Scientist: The target is a polymerase nucleotidyl transferase domain-containing protein from the TACK group: MLRKSSSSVKIYYPKHDLAEVVEELGKAMQTLSKELGIEKVTLFGSYAKNRYTVSSDIDILVVYDEKVCDEDKVYKAIRKRVKLSRLEPHLITKTEYSRVRGSRWIRTIEKEGIIIFNKT

The starting antibody Fv, with heavy (HC) and light (LC) chains each numbered sequentially, is: VH: QVQLVQSGAEVKKPGASVKVSCKASGYTFPMYEIHWVRQAPGQGLEWMGRILFIFGITKYAPRLQDRVTMTRDTSTSTVYMELSSLRSEDTAVYYCARLPDFSQGYWGQGTTVTVSS VL: DVVMTQSPLSLPVTLGQPASISCKSSQSDVFNNEVQGLNWFQQRPGQSPRRLIYWGSKRDSGVPDRFSGSGSGTDFTLKISRVEAEDVGVYYCMQFMVTPPTFGQGTRLEIK

Computed backbone of the complex, before any changes:
């Protein structure tokens, strides 16, 4: 008879595994990107590092062209199309992204993240 | 424990500025977006703006955009909110928080700012 | 700005009885037929606000199951199935789908 480990643990599984997250996001971006001016979408954080738990967010960095669409419209459209629990979109304009592109944080996201969509 | 720790109470005269800090403690709390919300005595909550911590990119409530500045220091995991040209109606408790997002919903303990002549 | 209107603003409740708080948006929601982008917060006397419900109906970690959120379109509801003494405080709804995020005026829950 197996005893509990040295700590009492209730096992809670994340609602979405990594493969499901990548597939759903990819399908969503194929349908949304042109209309919303989405240039690049990168999954990052615990999901991208395959270290997610039940309480982990699904963090995505969304680069969009502010000449095509505004932030509120991009946000609403992503929320309407993508039904992933705990999705956290982080929106940045194309212009803003170009100003920060060389920063340590962007390099980390690009190194450790999973590119979901890239216009170029 | 609160994982967002704010600077202490301040008393200011009209026309002055105040700068409130909000520091993330520990390594277990990713600090991607920090929002500032204030609450005047006996009143409800008012959103002031937010900062994308990683990039320092801000968005301010239109009503405050001429007077509010938000900055951050990535080396200390700290964000700052500065409100200039203070008026008596700016007397409030100022909160930093991870809003409106899903994750964890933490609020700082609040910073009381009193503006009096 | 999207105006969020709560009712009632004052809610005296007998211990053990249900409570219901309404929140109405001045604009259509961002999702058809689903409550999205609406949070509920509790502020106990002398404390910071705390999130209870997010995305209209999901309970935050550590929130008792006597709290539930529902709603669609412009009409949202927070329910407490059996009010306990610890539930005294002010409850706020907040929308965060349209900038700026906006709060309801608050509903003060009291034990009568």
């Amino acid at each position: 008879m197996l005893r509990k480990s040295s700590s009492s643990v209730k096992i809670y599984y994340p609602k979405h595994d990594l493969a499901e997250v990548v597939e759903e996001l990819g399908k969503a971006m194929q349908t949304l990107s042109k209309e919303l001016g989405i240039e690049k979408v990168t999954l990052f954080g615990s999901y991208a590092k395959n270290r997610y738990t039940v309480s982990s967010d699904i963090d995505i960095l969304v680069v969009y062209d502010e000449k095509v669409c505004d932030e509120d419209k991009v946000y609403k459209a992503i929320r309407k199309r993508v039904k992933l629990s705990r999705l956290e979109p982080h929106l940045i304009t194309k212009t803003e992204y170009s100003r920060v592109r060389g920063s340590r944080w962007i390099r980390t996201i690009e190194k450790e993240g999973i590119i979901i969509f890239n216009k170029t | 424990q609160v994982q967002l720790v704010q600077s202490g109470a301040e008393v200011k005269k009209p026309g002055a500025s105040v700068k409130v800090s909000c520091k993330a403690s520990g390594y277990t709390f990713p600090m991607y977006e920090i929002h500032w919300v204030r609450q005047a005595p006996g009143q409800g909550l008012e959103w002031m703006g937010r900062i994308l911590f990683i990039f320092g990119i801000t968005k301010y409530a239109p009503r405050l955009q001429d007077r509010v500045t938000m900055t951050r220091d990535t080396s200390t995991s700290t964000v700052y909110m500065e409100l200039s040209s203070l008026r008596s109606e700016d007397t409030a408790v100022y909160y930093c928080a991870r809003l409106p997002d899903f994750s964890q919903g933490y609020w700082g303990q609040g910073t009381t700012v009193t503006v009096s002549s | 700005d999207v105006v969020m209107t709560q009712s009632p603003l004052s809610l005296p409740v007998t211990l053990g009885q249900p409570a219901s708080i309404s929140c109405k948006s001045s604009q259509s929601d961002v999702f058809n037929n689903e409550v999205q982008g609406l949070n509920w917060f509790q502020q106990r006397p002398g404390q910071s606000p705390r999130r209870l419900i997010y995305w209209g109906s999901k309970r935050d970690s550590g929130v008792p199951d006597r709290f539930s959120g529902s709603g669609s379109g412009t009409d949202f509801t927070l329910k407490i199935s059996r009010v306990e003494a610890e539930d005294v405080g002010v409850y706020y709804c907040m929308q965060f789908m349209v900038t700026p995020p906006t709060f309801g005026q608050g509903t003060r829950l009291e034990i009568k």

Every structure and binding outcome here is computed rather than measured.

Is the interaction with the target likely to be reinforced by HC M31Q/LC N33E?

Colleague: Yes, the prediction is that it's reinforced, so this becomes the parent sequence. HC M31 has no steady contact, whereas glutamine reaches target F44. LC position 33 stays unengaged. Elsewhere, HC P30 meets target W105, and HC D101 gains contacts with target Y75 and R79. Neither replacement can take sole credit.

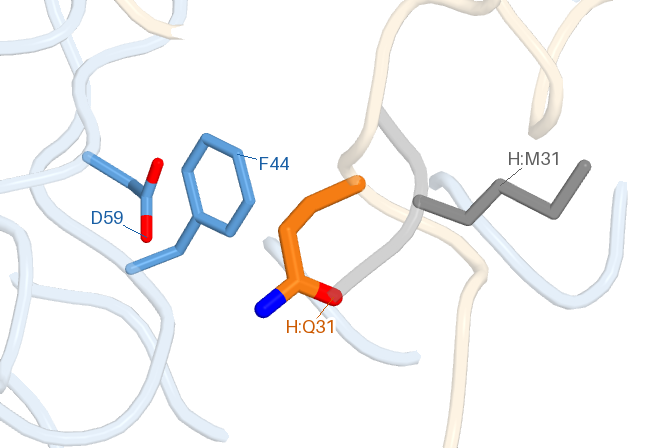
HC M31Q near target F44 and D59, with the old binder laid onto the new pose, the old side chain gray, the new orange and target residues blue. Here and below, any dashes link polar atoms that lie close in one sampled model; some don't hold up in repeat predictions, and the text doesn't count them.

Scientist: Does HC P30L/HC D101G make this binder stickier?

Colleague: No, it's predicted to be less sticky. Leucine keeps proline's contact with target W105. Glycine, however, gives up aspartate's hydrogen bond to target Y75 and salt bridge to R79, which may be the cost in this combination.

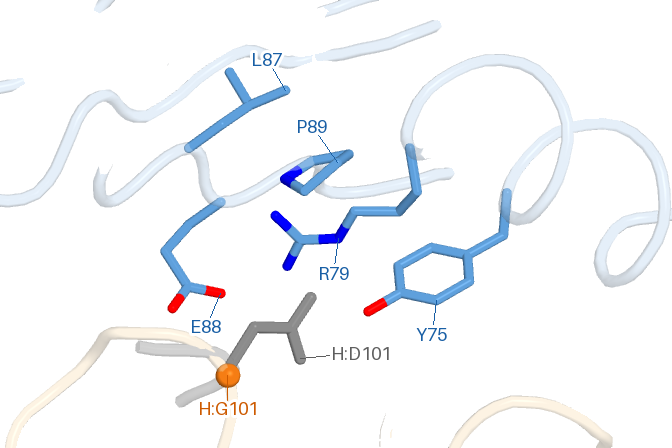
HC D101G beside target Y75, R79 and E88.

Scientist: So if I introduce HC I57L/LC M97F, does binding go down?

Colleague: Yes, predicted binding drops. At HC position 57, both side chains lie against target I92 and E96. LC M97 rests on target K76, which phenylalanine only grazes, so a flexible chain may fit there better than a rigid ring.

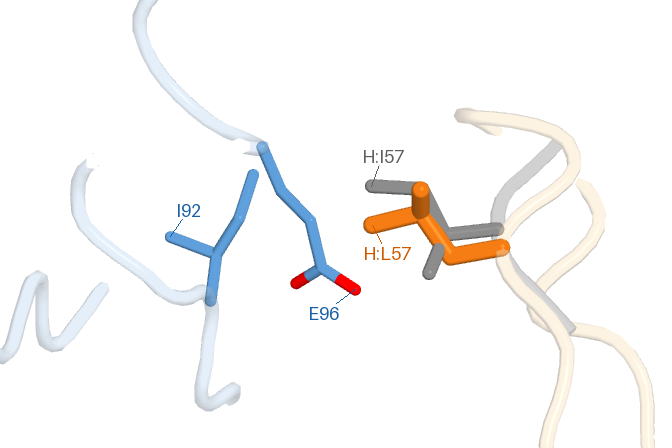
HC I57L beside target I92 and E96.

Scientist: Is the interaction likely to be reinforced by HC P30D/HC F55Y/LC D29A?

Colleague: No, it's predicted to be badly undermined, and the binder can't be placed reliably. In the parent sequence, HC P30 touches target W105, LC D29 skims target K76, and HC F55 sits among target L61, I106 and I109. Adding a charge and a hydroxyl around that greasy patch is plausibly costly.

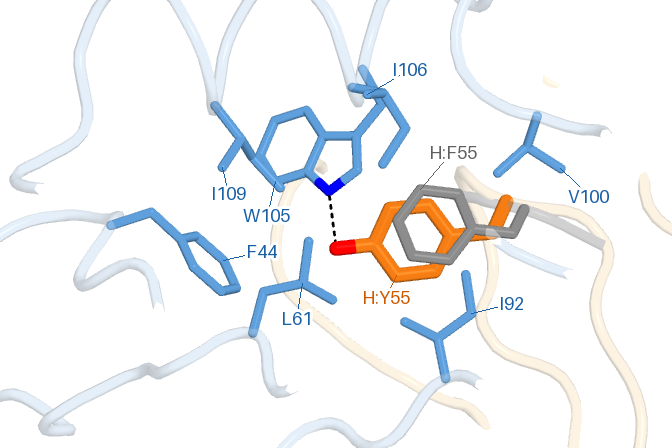
HC F55Y with target L61, W105, I106 and I109.

Scientist: Does HC Y32K/HC I57L/LC V98I make it stickier?

Colleague: No, less sticky in the model. HC K32 forms salt bridges with target D57 and D59 where tyrosine has no steady partner, and LC I98 meets target D72 more fully than valine. HC L57 keeps target I92 but loses E96. Both trials containing HC I57L fare worse, though neither isolates it.

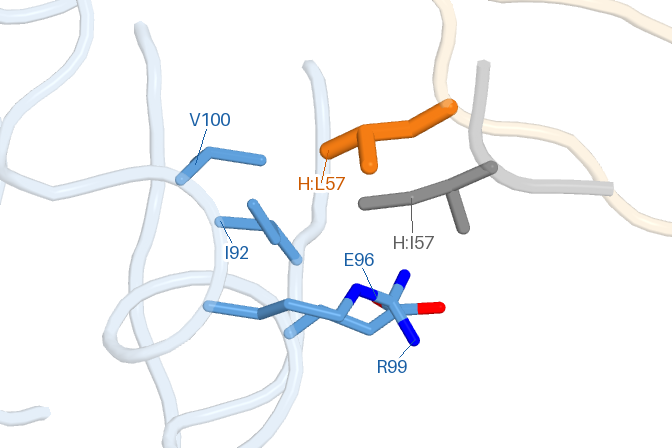
HC I57L with target I92, E96, R99 and V100.

Scientist: If I introduce LC V35L/LC F96T/LC P101Y, does binding go down?

Colleague: Yes, it's expected to drop. LC position 35 moves from target R79 and K80 to K76 and R79, while LC position 101 stays out of contact. Threonine loses the contact LC F96 makes with target Y75, although these shifts don't establish a cause.

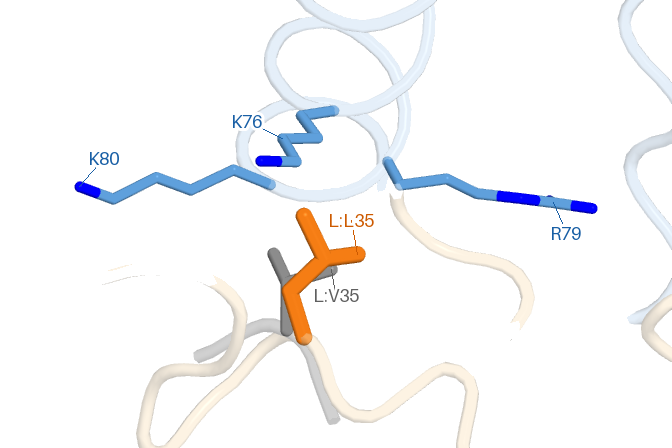
LC V35L near target K76, R79 and K80.

Scientist: Is HC D101Y/LC T99Y likely to reinforce the interaction?

Colleague: No, it's computed to be severely undermined, with no dependable bound structure. In the parent sequence, HC D101 bonds to target Y75 and R79, and LC T99 hydrogen-bonds to target D72 through both backbone and side chain. Bulky rings may not fit where these short polar residues do.

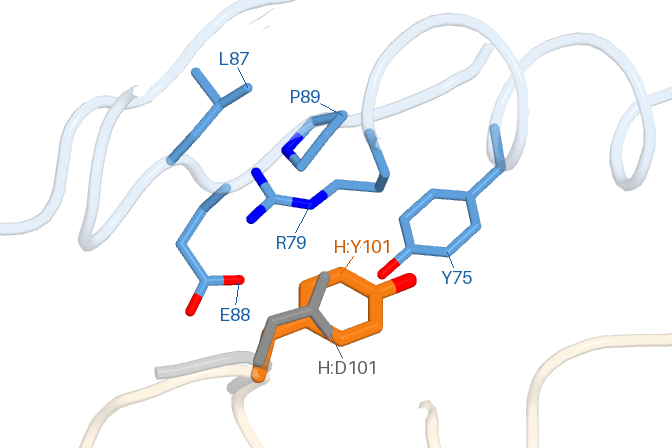
HC D101Y beside target Y75, R79 and E88.

Scientist: Does HC D101G/LC D29L make the binder stickier?

Colleague: Yes, it's predicted to be stickier, and becomes the parent sequence. Glycine sacrifices aspartate's bonds but removes a negative charge beside target E88. LC position 29 loses its faint touch on target K76, while LC F31 settles against target Y75 and K76. Since HC D101G fares worse alongside HC P30L, charge relief alone seems an incomplete explanation.

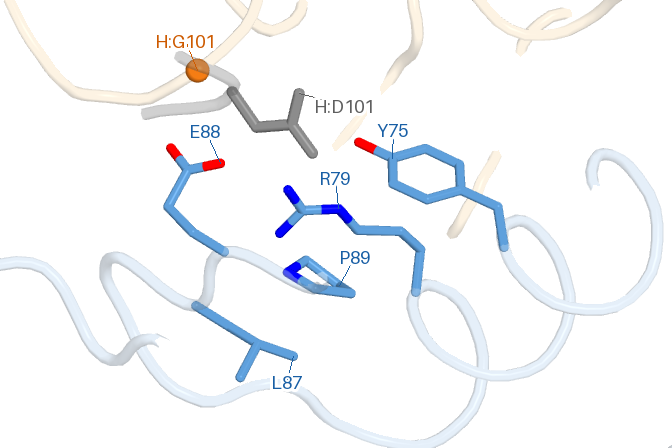
HC D101G with target Y75, R79 and E88.

Scientist: So if I introduce HC P30L/LC S57W, does binding go down?

Colleague: Yes, modelled binding drops sharply. HC position 30 still touches target W105, and LC position 57 has no steady contact either way. But neighboring HC Q31 loses its hydrogen bond to target D59 and its contact with H90. Proline's rigidity may help position this loop.

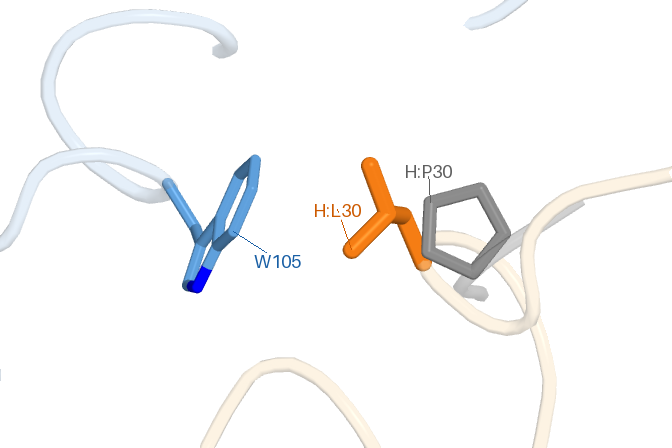
HC P30L beside target W105.

Scientist: Is the interaction likely to be reinforced by LC F31D/LC E33L/LC T99Y?

Colleague: No, the prediction is far weaker, and the binder's placement is uncertain. The replacements remove the LC F31 ring from target Y75, K76 and R79, the LC E33 charge now paired with target K83, and the threonine bonded to target D72. Any of these losses could matter.

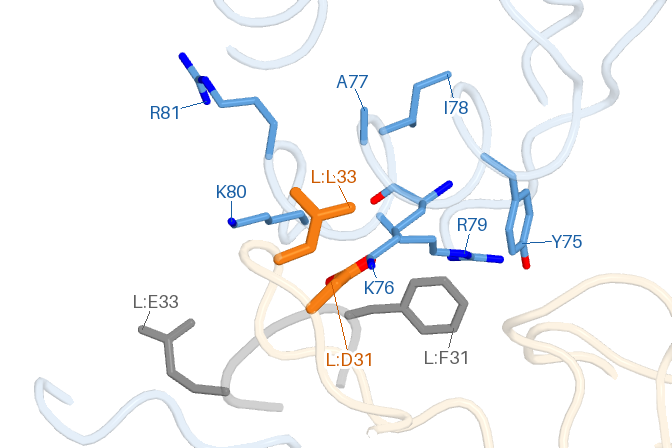
LC F31D/LC E33L near target Y75, K76 and R79, with the variant laid onto the earlier design's pose.

Scientist: Does HC L52I/LC N32D make it stickier?

Colleague: No, much less sticky by prediction. HC position 52 only brushes target L91 either way. LC D32 gains a salt bridge with target K83 but loses asparagine's hydrogen bond to the target R79 backbone. Aspartate's side chain can't donate that bond, which may outweigh the new charge pair. HC Q31 also loses target H90.

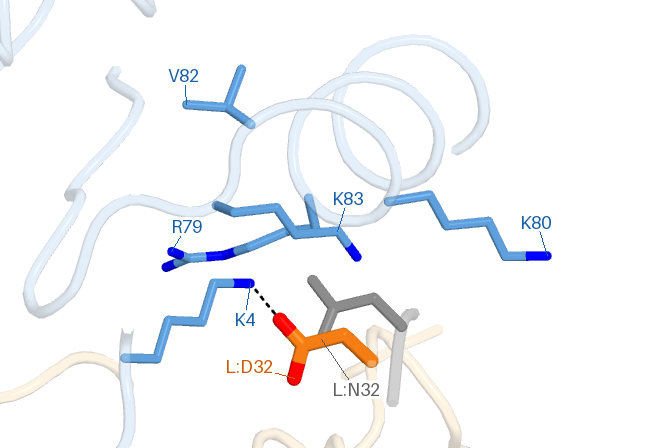
LC N32D near target R79, K80 and K83.

Scientist: With HC I54E/LC E33F, does binding go down?

Colleague: Yes, computed binding drops. HC position 54 still meets target W105, but now sets a charge against that aromatic surface. LC F33 touches target K83 without glutamate's salt bridge. Both keep their partners with what looks like poorer chemistry.

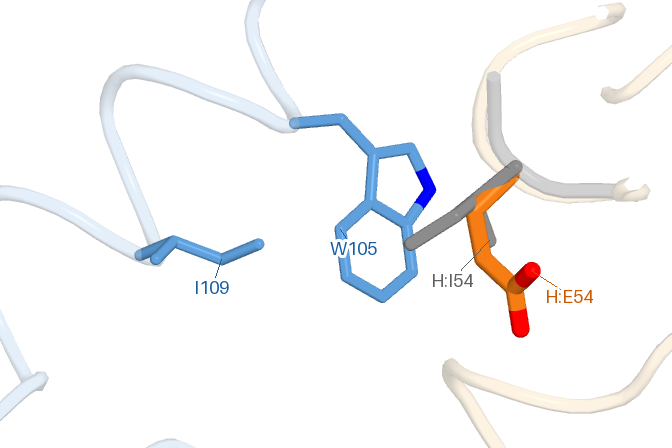
HC I54E beside target W105 and I109.

Scientist: Is LC F31S/LC T99N likely to reinforce the interaction?

Colleague: No, it's predicted to be greatly undermined. Serine only skims target R79, K80 and V82, where phenylalanine covers Y75, K76 and R79. Asparagine touches target Y75 and loses threonine's bonds to D72. The binder shifts, and HC P30 and HC Q31 lose contacts, suggesting that the original LC pair helps hold the orientation.

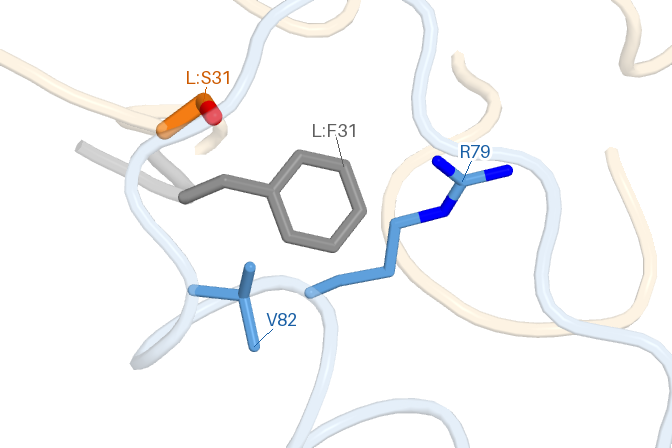
LC F31S near target R79 and V82, with the old binder laid onto the new pose.

Scientist: Does HC Q31Y/LC V35L/LC F96L make the binder stickier?

Colleague: Yes, stickier in the model, so this becomes the parent sequence. HC Y31 keeps target F44 and trades D59 and H90 for I109 and a hydrogen bond to the W105 backbone. A ring tipped with a hydroxyl seems suited to that spot, though its contribution isn't isolated. LC L35 now grazes target R79, and LC L96 loses a faint contact with target Y75. HC G101 and HC S103 also gain hydrogen bonds to target E88 and R86, respectively.

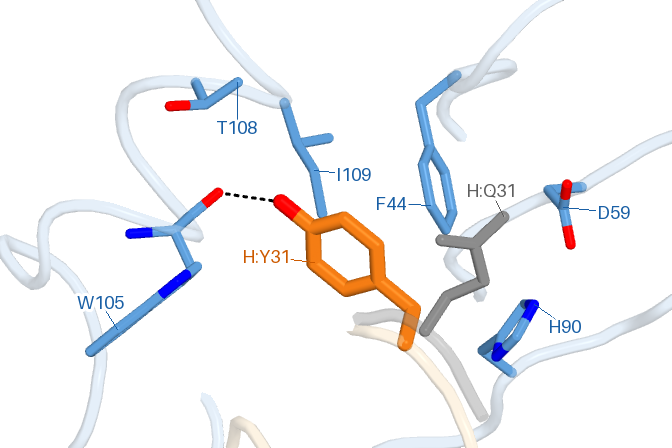
HC Q31Y among target F44, D59, H90, W105 and I109.

Scientist: So if I introduce HC Y31F/LC F31V/LC L35A, does binding go down?

Colleague: Yes, it's predicted to drop. HC F31 keeps target F44 and I109 but lacks the hydroxyl that bonds to W105. LC V31 keeps target R79 while losing Y75 and K76, and LC A35 no longer reaches target R79. The missing bond and the smaller side chains could both contribute.

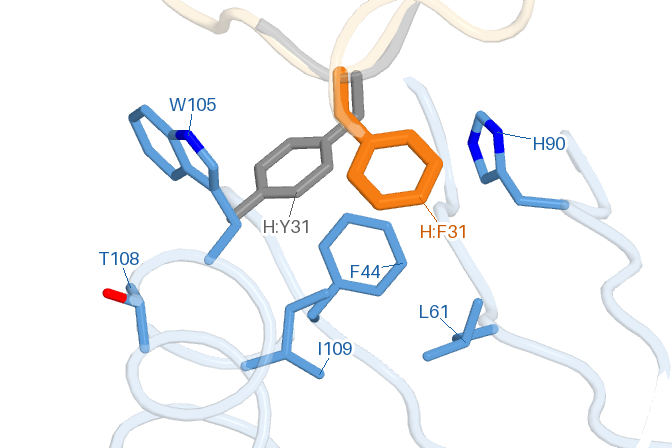
HC Y31F among target F44, W105 and I109.

Scientist: Is the interaction likely to be reinforced by HC I54L/LC V30L?

Colleague: No, it's predicted to be strongly undermined. Leucine meets target W105 as HC I54 does, and LC position 30 loses only a glancing contact with target K76. The contacts don't explain so large a fall.

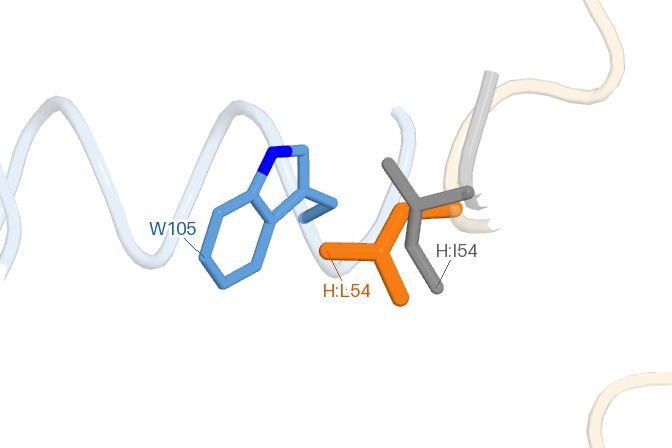
HC I54L beside target W105.

Scientist: Which design comes out best overall?

Colleague: The one carrying HC M31Y/HC D101G/LC D29L/LC N33E/LC V35L/LC F96L, which is predicted to bind far better than the start, with a confidently modelled interface: VH: QVQLVQSGAEVKKPGASVKVSCKASGYTFPYYEIHWVRQAPGQGLEWMGRILFIFGITKYAPRLQDRVTMTRDTSTSTVYMELSSLRSEDTAVYYCARLPGFSQGYWGQGTTVTVSS VL: DVVMTQSPLSLPVTLGQPASISCKSSQSLVFNEELQGLNWFQQRPGQSPRRLIYWGSKRDSGVPDRFSGSGSGTDFTLKISRVEAEDVGVYYCMQLMVTPPTFGQGTRLEIK

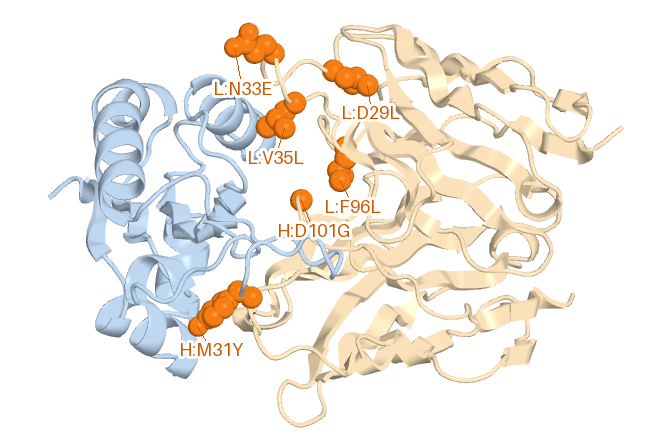
The final complex, with the target pale blue, the binder pale orange and side chains that differ from the start as orange spheres.

Scientist: What does this target want from a binder?

Colleague: The predictions favor nonpolar HC side chains over its hydrophobic patch: HC P30 and HC I54 on target W105, HC F55 on target L61 and I106, and HC I57 on target I92. HC Y31 adds a ring against target F44 and I109, plus a hydrogen bond to the target backbone.

Along the target helix, they favor aromatic LC F31 against target Y75, K76 and R79, a donor like LC N32 for the target R79 backbone, and small, polar LC T99 for target D72. Positive HC R50 and HC K59 pair with target E71, though no trial varies them. Glycine at HC position 101 suits target E88 in this background.

The predictions argue against charging the hydrophobic patch, shrinking LC F31 or enlarging LC T99, though each lesson comes from combined replacements. Even variants that swap isoleucine for leucine, or gain a salt bridge, can be predicted to bind worse.